Designing a minibinder against a Ruegeria phasin domain-containing protein

The site on this target, a phasin domain-containing protein from Ruegeria, is a helical surface where aromatic and aliphatic side chains lie among polar and charged ones. The chemical problem is to cover such a mixed surface when any polar group removed from water needs a new partner. All structures and binding outcomes here are computed predictions, not experimental measurements.

The target sequence is MPTKSAKPEIQEALTDALKSMRGVMSMNPVVAPQIEQFWKAQDHLLSEAEEYSRLWFKRRHEATRTALQTARETTTGDNPDPAKTMQAVADWQRHSIERMVEDAREWFEMVSRCAKHVSETEADAIGESMEAASKAAGKSKS

The starting binder, a helical protein of 63 residues, is SLEEFLEKLEEYAKENEFPRRIAIVSAYIAANQFFEFAEENGSEEGEEVGEQLYLLAEKLLSS

Co-folded model of the target and the binder:
């Protein structure tokens, strides 16, 4: 007796898309290189997003740990020097700005690499499709 | 550093139209993040960084 189960709509949609892609790739060698390059570009984008996220969280941990250290140093001592407390906060804010500049730079470099990869992948796929179309057209060679 | 980042954005924008759009969007996104940081923390330095990025994005958009 087959068991019916409700699958997540996302899983079902992904499965259907994969079946459609396989059918198209097997039926048309002109289209197959562009489909393959699309998935390669997506894989590259996901890898870049994963690495950026890892570095971003690493900096957020650093920012949090240094904020915690600053709070402990300014509240657990019996050294009530408001000028030193304000300087410690300002130093943390300055380091936070430096971390944010690094985050923005890494974001920009990540997007630039993804854009370059997409452009190069598209050019390669177009060239391969043009070669396949040429062969399929049966260019006159005697 | 911020100066190095601003220089990279501008240099990248000169390559052609698509890199120019990427540099503009990246500069606006970064500027907004610095403006939010400055508002939340009362940071004049954060606001100044945001302004520099915003002005560069405006310059690139209009060129």
């Amino acid at each position: 007796m087959p068991t019916k189960s409700a699958k997540p709509e996302i899983q079902e949609a992904l499965t259907d898309a994969l079946k459609s892609m396989r059918g198209v790739m097997s039926m048309n060698p002109v289209v197959a290189p562009q489909i393959e390059q699309f998935w390669k570009a997506q894989d590259h984008l996901l890898s870049e997003a994963e690495e950026y996220s890892r570095l971003w969280f690493k900096r957020r941990h650093e920012a949090t740990r240094t904020a915690l250290q600053t709070a402990r140093e300014t509240t657990t001592g019996d050294n009530p020097d408001p000028a030193k407390t304000m300087q410690a906060v300002a130093d943390w804010q300055r380091h936070s700005i430096e971390r944010m500049v690094e985050d923005a730079r890494e974001w920009f470099e990540m997007v630039s690499r993804c854009a370059k990869h997409v452009s190069e992948t598209e050019a390669d796929a177009i060239g391969e499709s043009m070669e396949a179309a040429s062969k399929a057209a049966g260019k006159s060679k005697s | 550093s911020l100066e190095e980042f601003l220089e990279k954005l501008e240099e990248y924008a000169k390559e052609n139209e698509f890199p120019r759009r990427i540099a503009i969007v990246s500069a606006y996104i970064a500027a907004n993040q610095f403006f939010e940081f400055a508002e939340e923390n009362g940071s004049e330095e954060g606001e100044e960084v945001g302004e520099q990025l915003y002005l560069l994005a405006e310059k690139l958009l209009s060129s």

Each design is made from the best one so far, called the parent, and compared with it. Substitutions are always in the binder.

The first design is Leu2Asp, in helix 1, where the leucine just grazes target Val101. Predicted binding is greatly reduced, and no reliable bound arrangement emerges. A charge may be poorly tolerated beside this nonpolar spot.

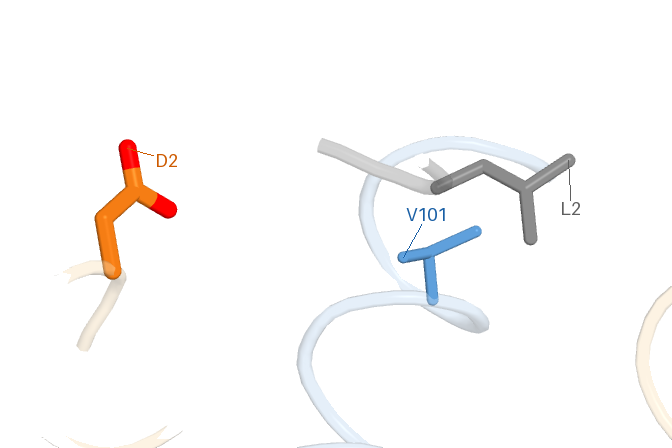
Leu2Asp is overlaid on the parent's pose near target Val101, with the old side chain gray, the new one orange and target residues blue. Each close-up shows one of several predicted models, with close polar atoms joined by dashes; the text follows the consensus of the predictions, so the two can differ.

Phe5Gln replaces a helix 1 ring that lies against target Ala104, Arg105 and Phe108. Predicted binding is sharply reduced, leaving the binder's placement uncertain. Polar glutamine probably cannot replace the broad nonpolar face.

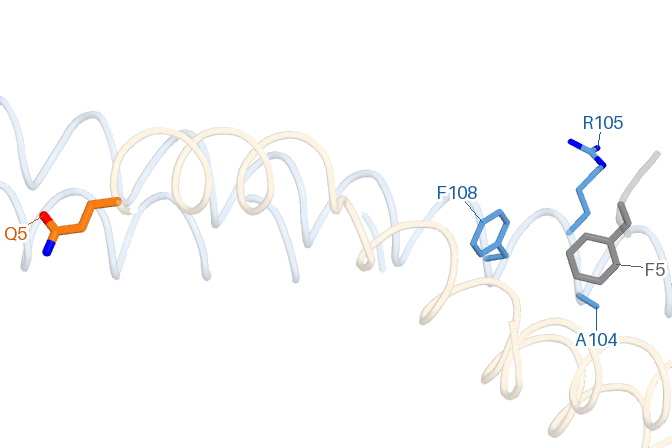
Phe5Gln is overlaid on the parent's pose beside target Ala104, Arg105 and Phe108.

Lys8Ile, Gln33Glu and Glu45Trp come together. Lys8, in helix 1, pairs with target Glu109 but sits near the like charge of Arg105. Gln33, in helix 2, brushes target Met100, while Glu45, in helix 3, forms a salt bridge with target Arg94 and touches Ile97. Predicted binding is greatly reduced, with no dependable complex. Lost salt bridges or added bulk could be responsible.

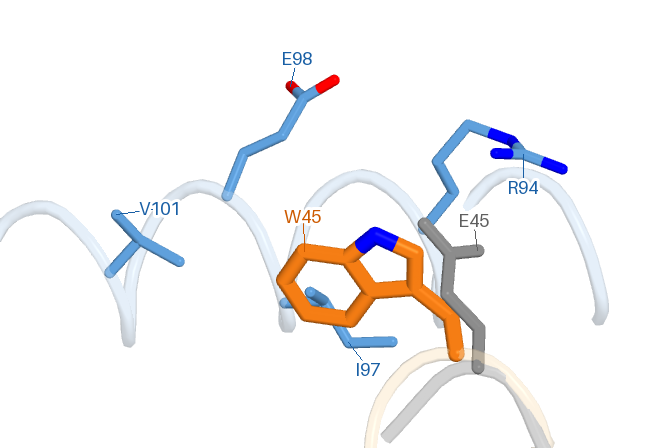
Glu45Trp is overlaid on the parent's pose near target Arg94, Ile97, Glu98 and Val101.

Another design combines Phe5Tyr, Leu9Ser and Phe37Leu. Phe5 and Leu9 both meet target Phe108, and Phe37, in helix 2, covers target Gln93, Ser96, Ile97 and Met100. The combination strongly reduces predicted binding and gives no trustworthy pose. Weakened nonpolar packing is plausible, though no single substitution can be blamed.

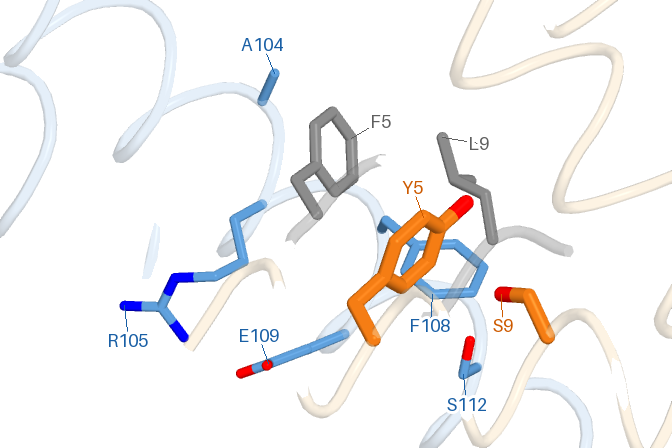
Phe5Tyr and Leu9Ser are overlaid on the parent's pose around target Ala104, Arg105 and Phe108.

Tyr12Lys changes a helix 1 residue resting on target Phe108 and Ser112. Predicted binding is improved, and this design becomes the parent. Lys12 keeps the Phe108 contact, presumably through its hydrocarbon stem. Binder Lys8 also no longer sits close to target Arg105, so less charge repulsion may contribute.

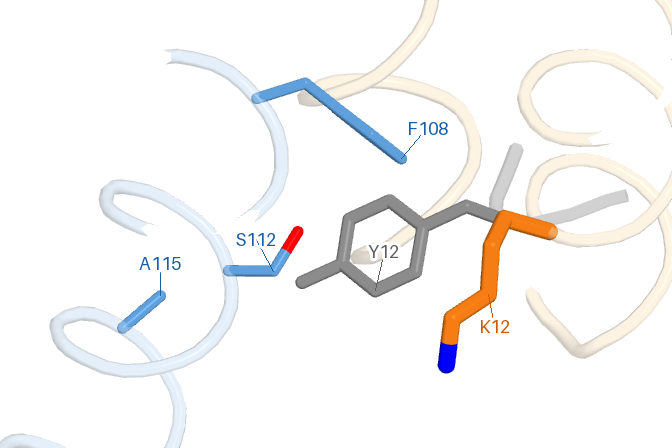
Tyr12Lys is shown with target Phe108, Ser112 and Ala115.

Ser26Thr adds a methyl group in helix 2, where serine lies against target Trp107 and Phe108. Predicted binding is greatly reduced, and the binder cannot be placed reliably. There may be too little room for a branched side chain.

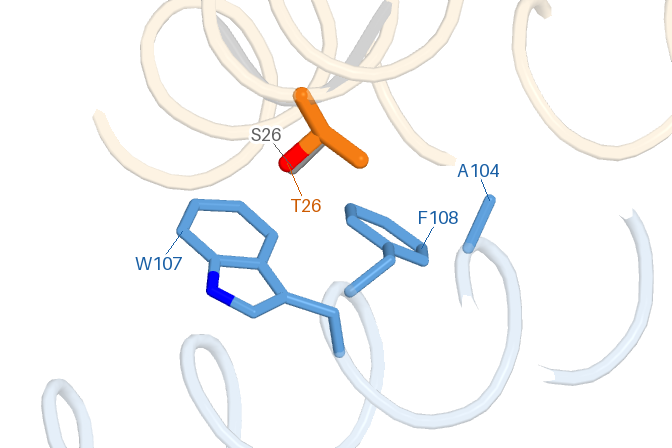
Ser26Thr is overlaid on the parent's pose beside target Ala104, Trp107 and Phe108.

Phe34Tyr adds a hydroxyl to a helix 2 ring contacting target Ile97, Met100 and Val101. The result is much reduced predicted binding, without a credible pose. This hydrophobic patch probably offers the hydroxyl no partner.

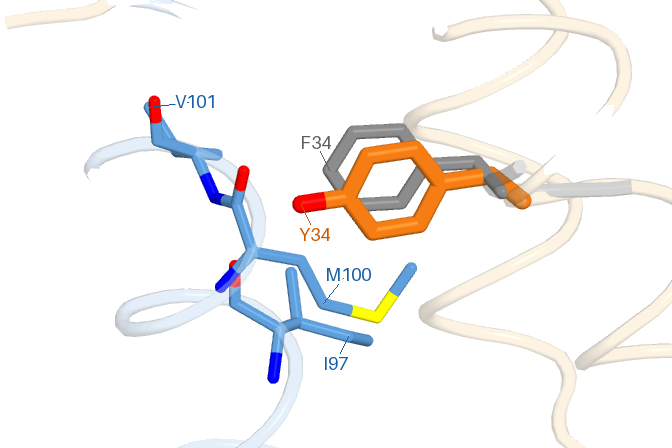
Phe34Tyr is overlaid on the parent's pose against target Ile97, Met100 and Val101.

Next come Glu4Asn, Ser43Ala and Glu45Asp. Glu4, in helix 1, has no consistent target contact, loop residue Ser43 skims target Gln93 and Ile97, and Glu45 rests on that same isoleucine. Predicted binding is sharply reduced, and the new contacts are uncertain. The shorter aspartate might lose its reach, but the effects cannot be separated.

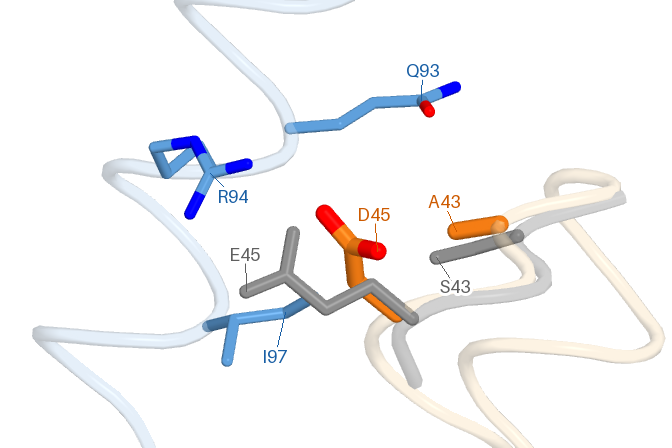
Glu45Asp and Ser43Ala are overlaid on the parent's pose near target Gln93, Arg94 and Ile97.

Phe37Tyr alters the ring covering target Gln93, Ser96, Ile97 and Met100. It greatly reduces predicted binding, and no convincing complex results. The hydroxyl may crowd the interface or be costly to bury.

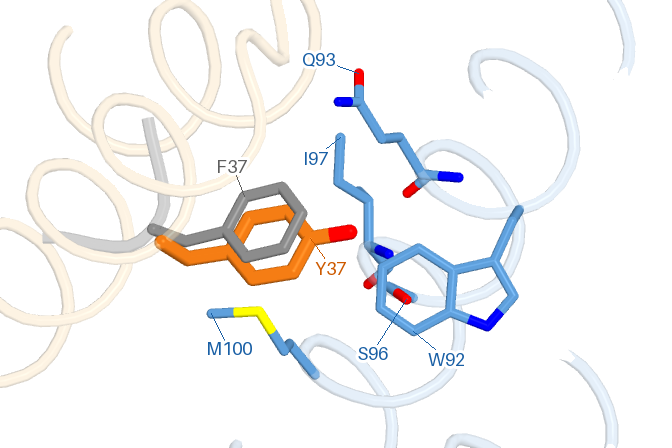
Phe37Tyr is overlaid on the parent's pose among target Trp92, Gln93, Ser96, Ile97 and Met100.

Phe34Val puts a smaller side chain where the ring meets target Ile97, Met100 and Val101. Predicted binding is strongly reduced, with no settled placement. Taken with the tyrosine result, this suggests that position 34 needs both size and nonpolar character.

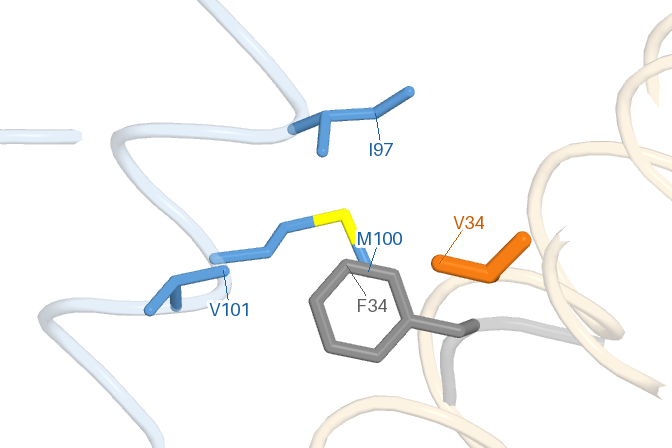
Phe34Val is overlaid on the parent's pose against target Ile97, Met100 and Val101.

Asn41Phe changes a helix 2 residue that makes a backbone hydrogen bond to target Gln93. Predicted binding is improved, and Phe41 joins Lys12 in the parent. The hydrogen bond survives while the new ring reaches target Trp92, probably extending the buried surface.

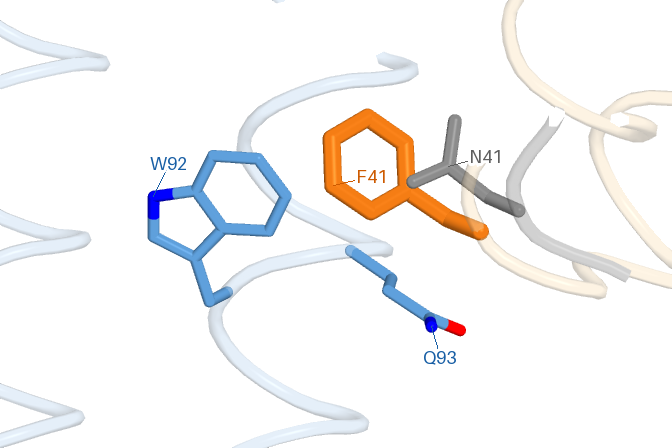
Asn41Phe is shown with target Trp92 and Gln93.

Ile22Trp, Phe41Met and Val49Met are made together. Ile22, in helix 2, contacts target Phe108 and Val111, Phe41 meets target Trp92, and Val49, in helix 3, grazes target Ile97. Predicted binding is greatly reduced. Trp22 adds contact with target Trp107 and a hydrogen bond to the Phe108 backbone, and Met49 settles against Ile97. Met41 keeps the backbone hydrogen bond but loses Trp92. That loss, or strain from the bulkier residues, may outweigh the added contacts.

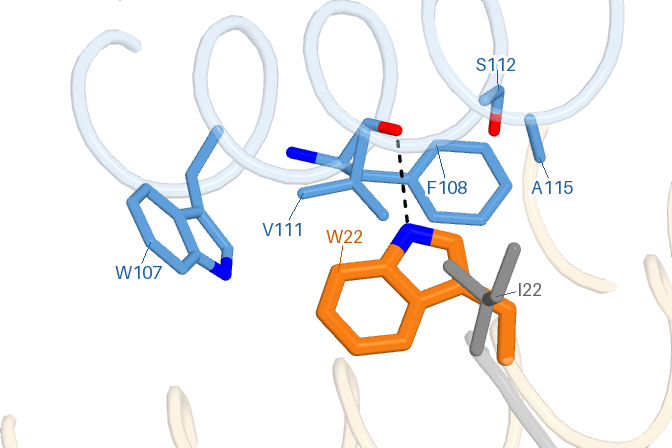
Ile22Trp is shown with target Trp107, Phe108, Val111, Ser112 and Ala115.

Leu9Ile moves the branch point of a side chain touching target Phe108. Predicted binding is much reduced, although Ile9 still touches that ring. The contacts do not explain this result.

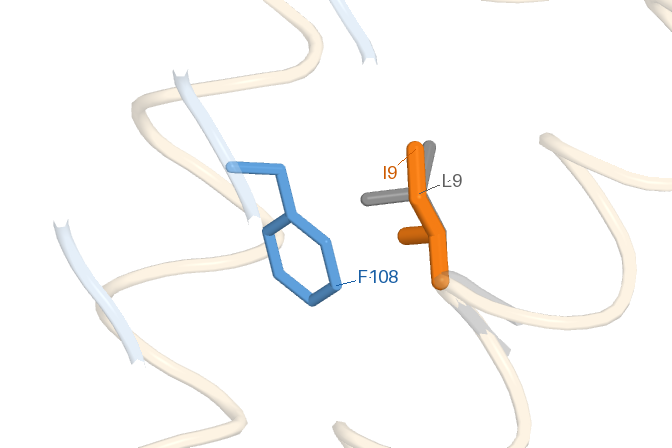
Leu9Ile is shown with target Phe108.

Phe5Leu puts an aliphatic group in place of the ring on target Ala104, Arg105 and Phe108. Predicted binding is sharply reduced, and the pose becomes unreliable. Since glutamine also fares poorly here, the ring's size and flatness probably matter beyond hydrophobicity alone.

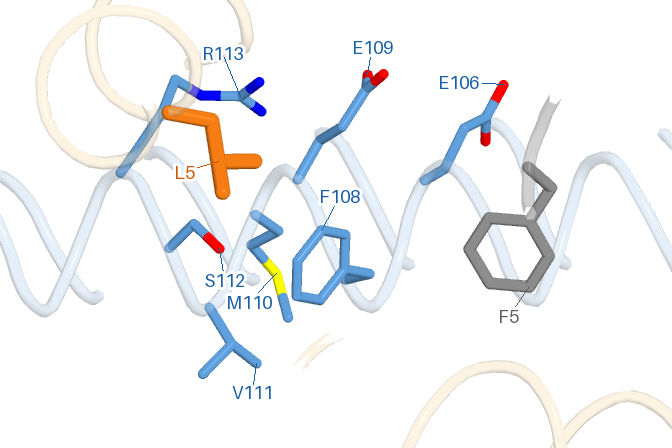
Phe5Leu is overlaid on the parent's pose, with target residues including Phe108, Glu109 and Ser112.

Leu9Ile is next combined with Ile22Leu and Gln33Val. In the parent, Leu9 and Ile22 share target Phe108, Ile22 also meets target Val111, and Gln33 brushes target Met100. Predicted binding is greatly reduced. Ile9 and Val33 keep their predecessors' contacts, but Leu22 and binder Lys12 lose Phe108. Binder Pro19 gains contact with target Ala115, and binder Ser26 hydrogen bonds to target Trp107. Poorer coverage of Phe108 may contribute, though Leu9Ile alone already causes a large drop.

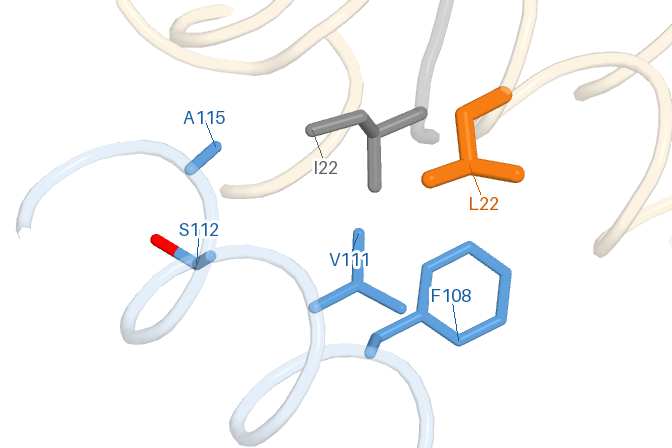
Ile22Leu is shown with target Phe108, Val111, Ser112 and Ala115.

Pro19Gln replaces a helix 2 residue with no lasting target contact in the parent. Predicted binding is essentially unchanged, so the parent stays. Gln19 touches target Ser112 and hydrogen bonds to it, perhaps merely replacing bonds to water.

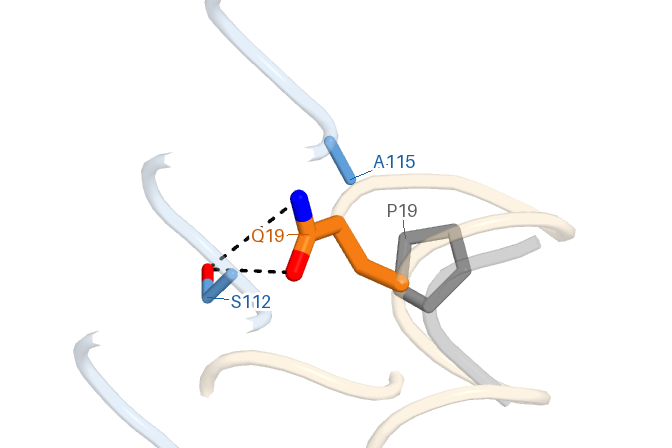
Pro19Gln is shown with target Ser112 and Ala115.

Phe18Thr, Ser26Ala and Ile29Arg all lie in helix 2, where the old residues touch target Ala115, Phe108 and Trp107, respectively. Predicted binding is improved, and all three are kept. Thr18 only grazes Ala115, Ala26 meets both Trp107 and Phe108, and Arg29 stays on Trp107, now joined by binder Val25. Closer packing around the tryptophan is a plausible reason, but no substitution can be credited individually.

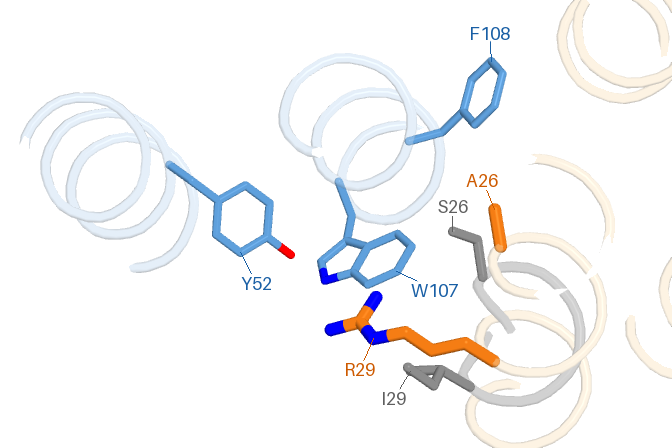
Ser26Ala and Ile29Arg are shown with target Tyr52, Trp107 and Phe108.

This design is the best overall, carrying Tyr12Lys, Phe18Thr, Ser26Ala, Ile29Arg and Asn41Phe. Its predicted binding is greatly improved over the start, and its interface is modelled with confidence.

Its sequence is SLEEFLEKLEEKAKENETPRRIAIVAAYRAANQFFEFAEEFGSEEGEEVGEQLYLLAEKLLSS

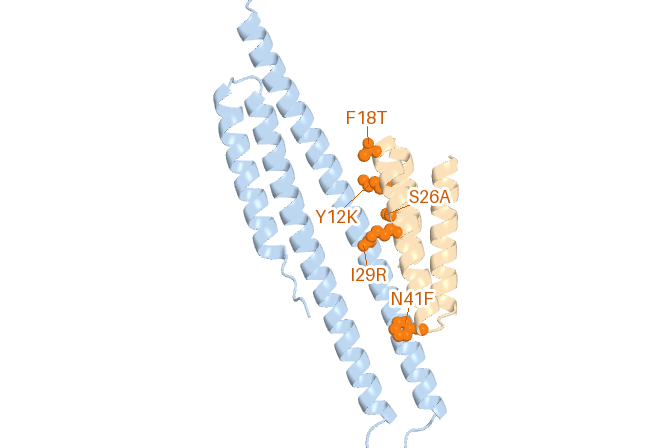
The final complex shows the target in pale blue and the binder in pale orange, with side chains that differ from the start as orange spheres.

The predictions favor a binder that closely fits the target's nonpolar stripe from Trp92 to Val111. Around target Trp107 and Phe108, they favor phenylalanine at binder position 5, leucine at 9 and a small residue at 26. Isoleucine appears to suit position 22, although its replacements occur only in combinations. Long charged side chains can line this patch, with lysine at 12 and, less certainly, arginine at 29.

Along target Ile97, Met100 and Val101, the predictions favor phenylalanines at binder positions 34 and 37, supported by Leu2 and possibly Glu45, with another phenylalanine at 41 reaching target Trp92. They argue against aspartate at 2, hydroxyls on the rings at 34 and 37, smaller side chains at 5 and 34, and branching next to the backbone at 9 and 26.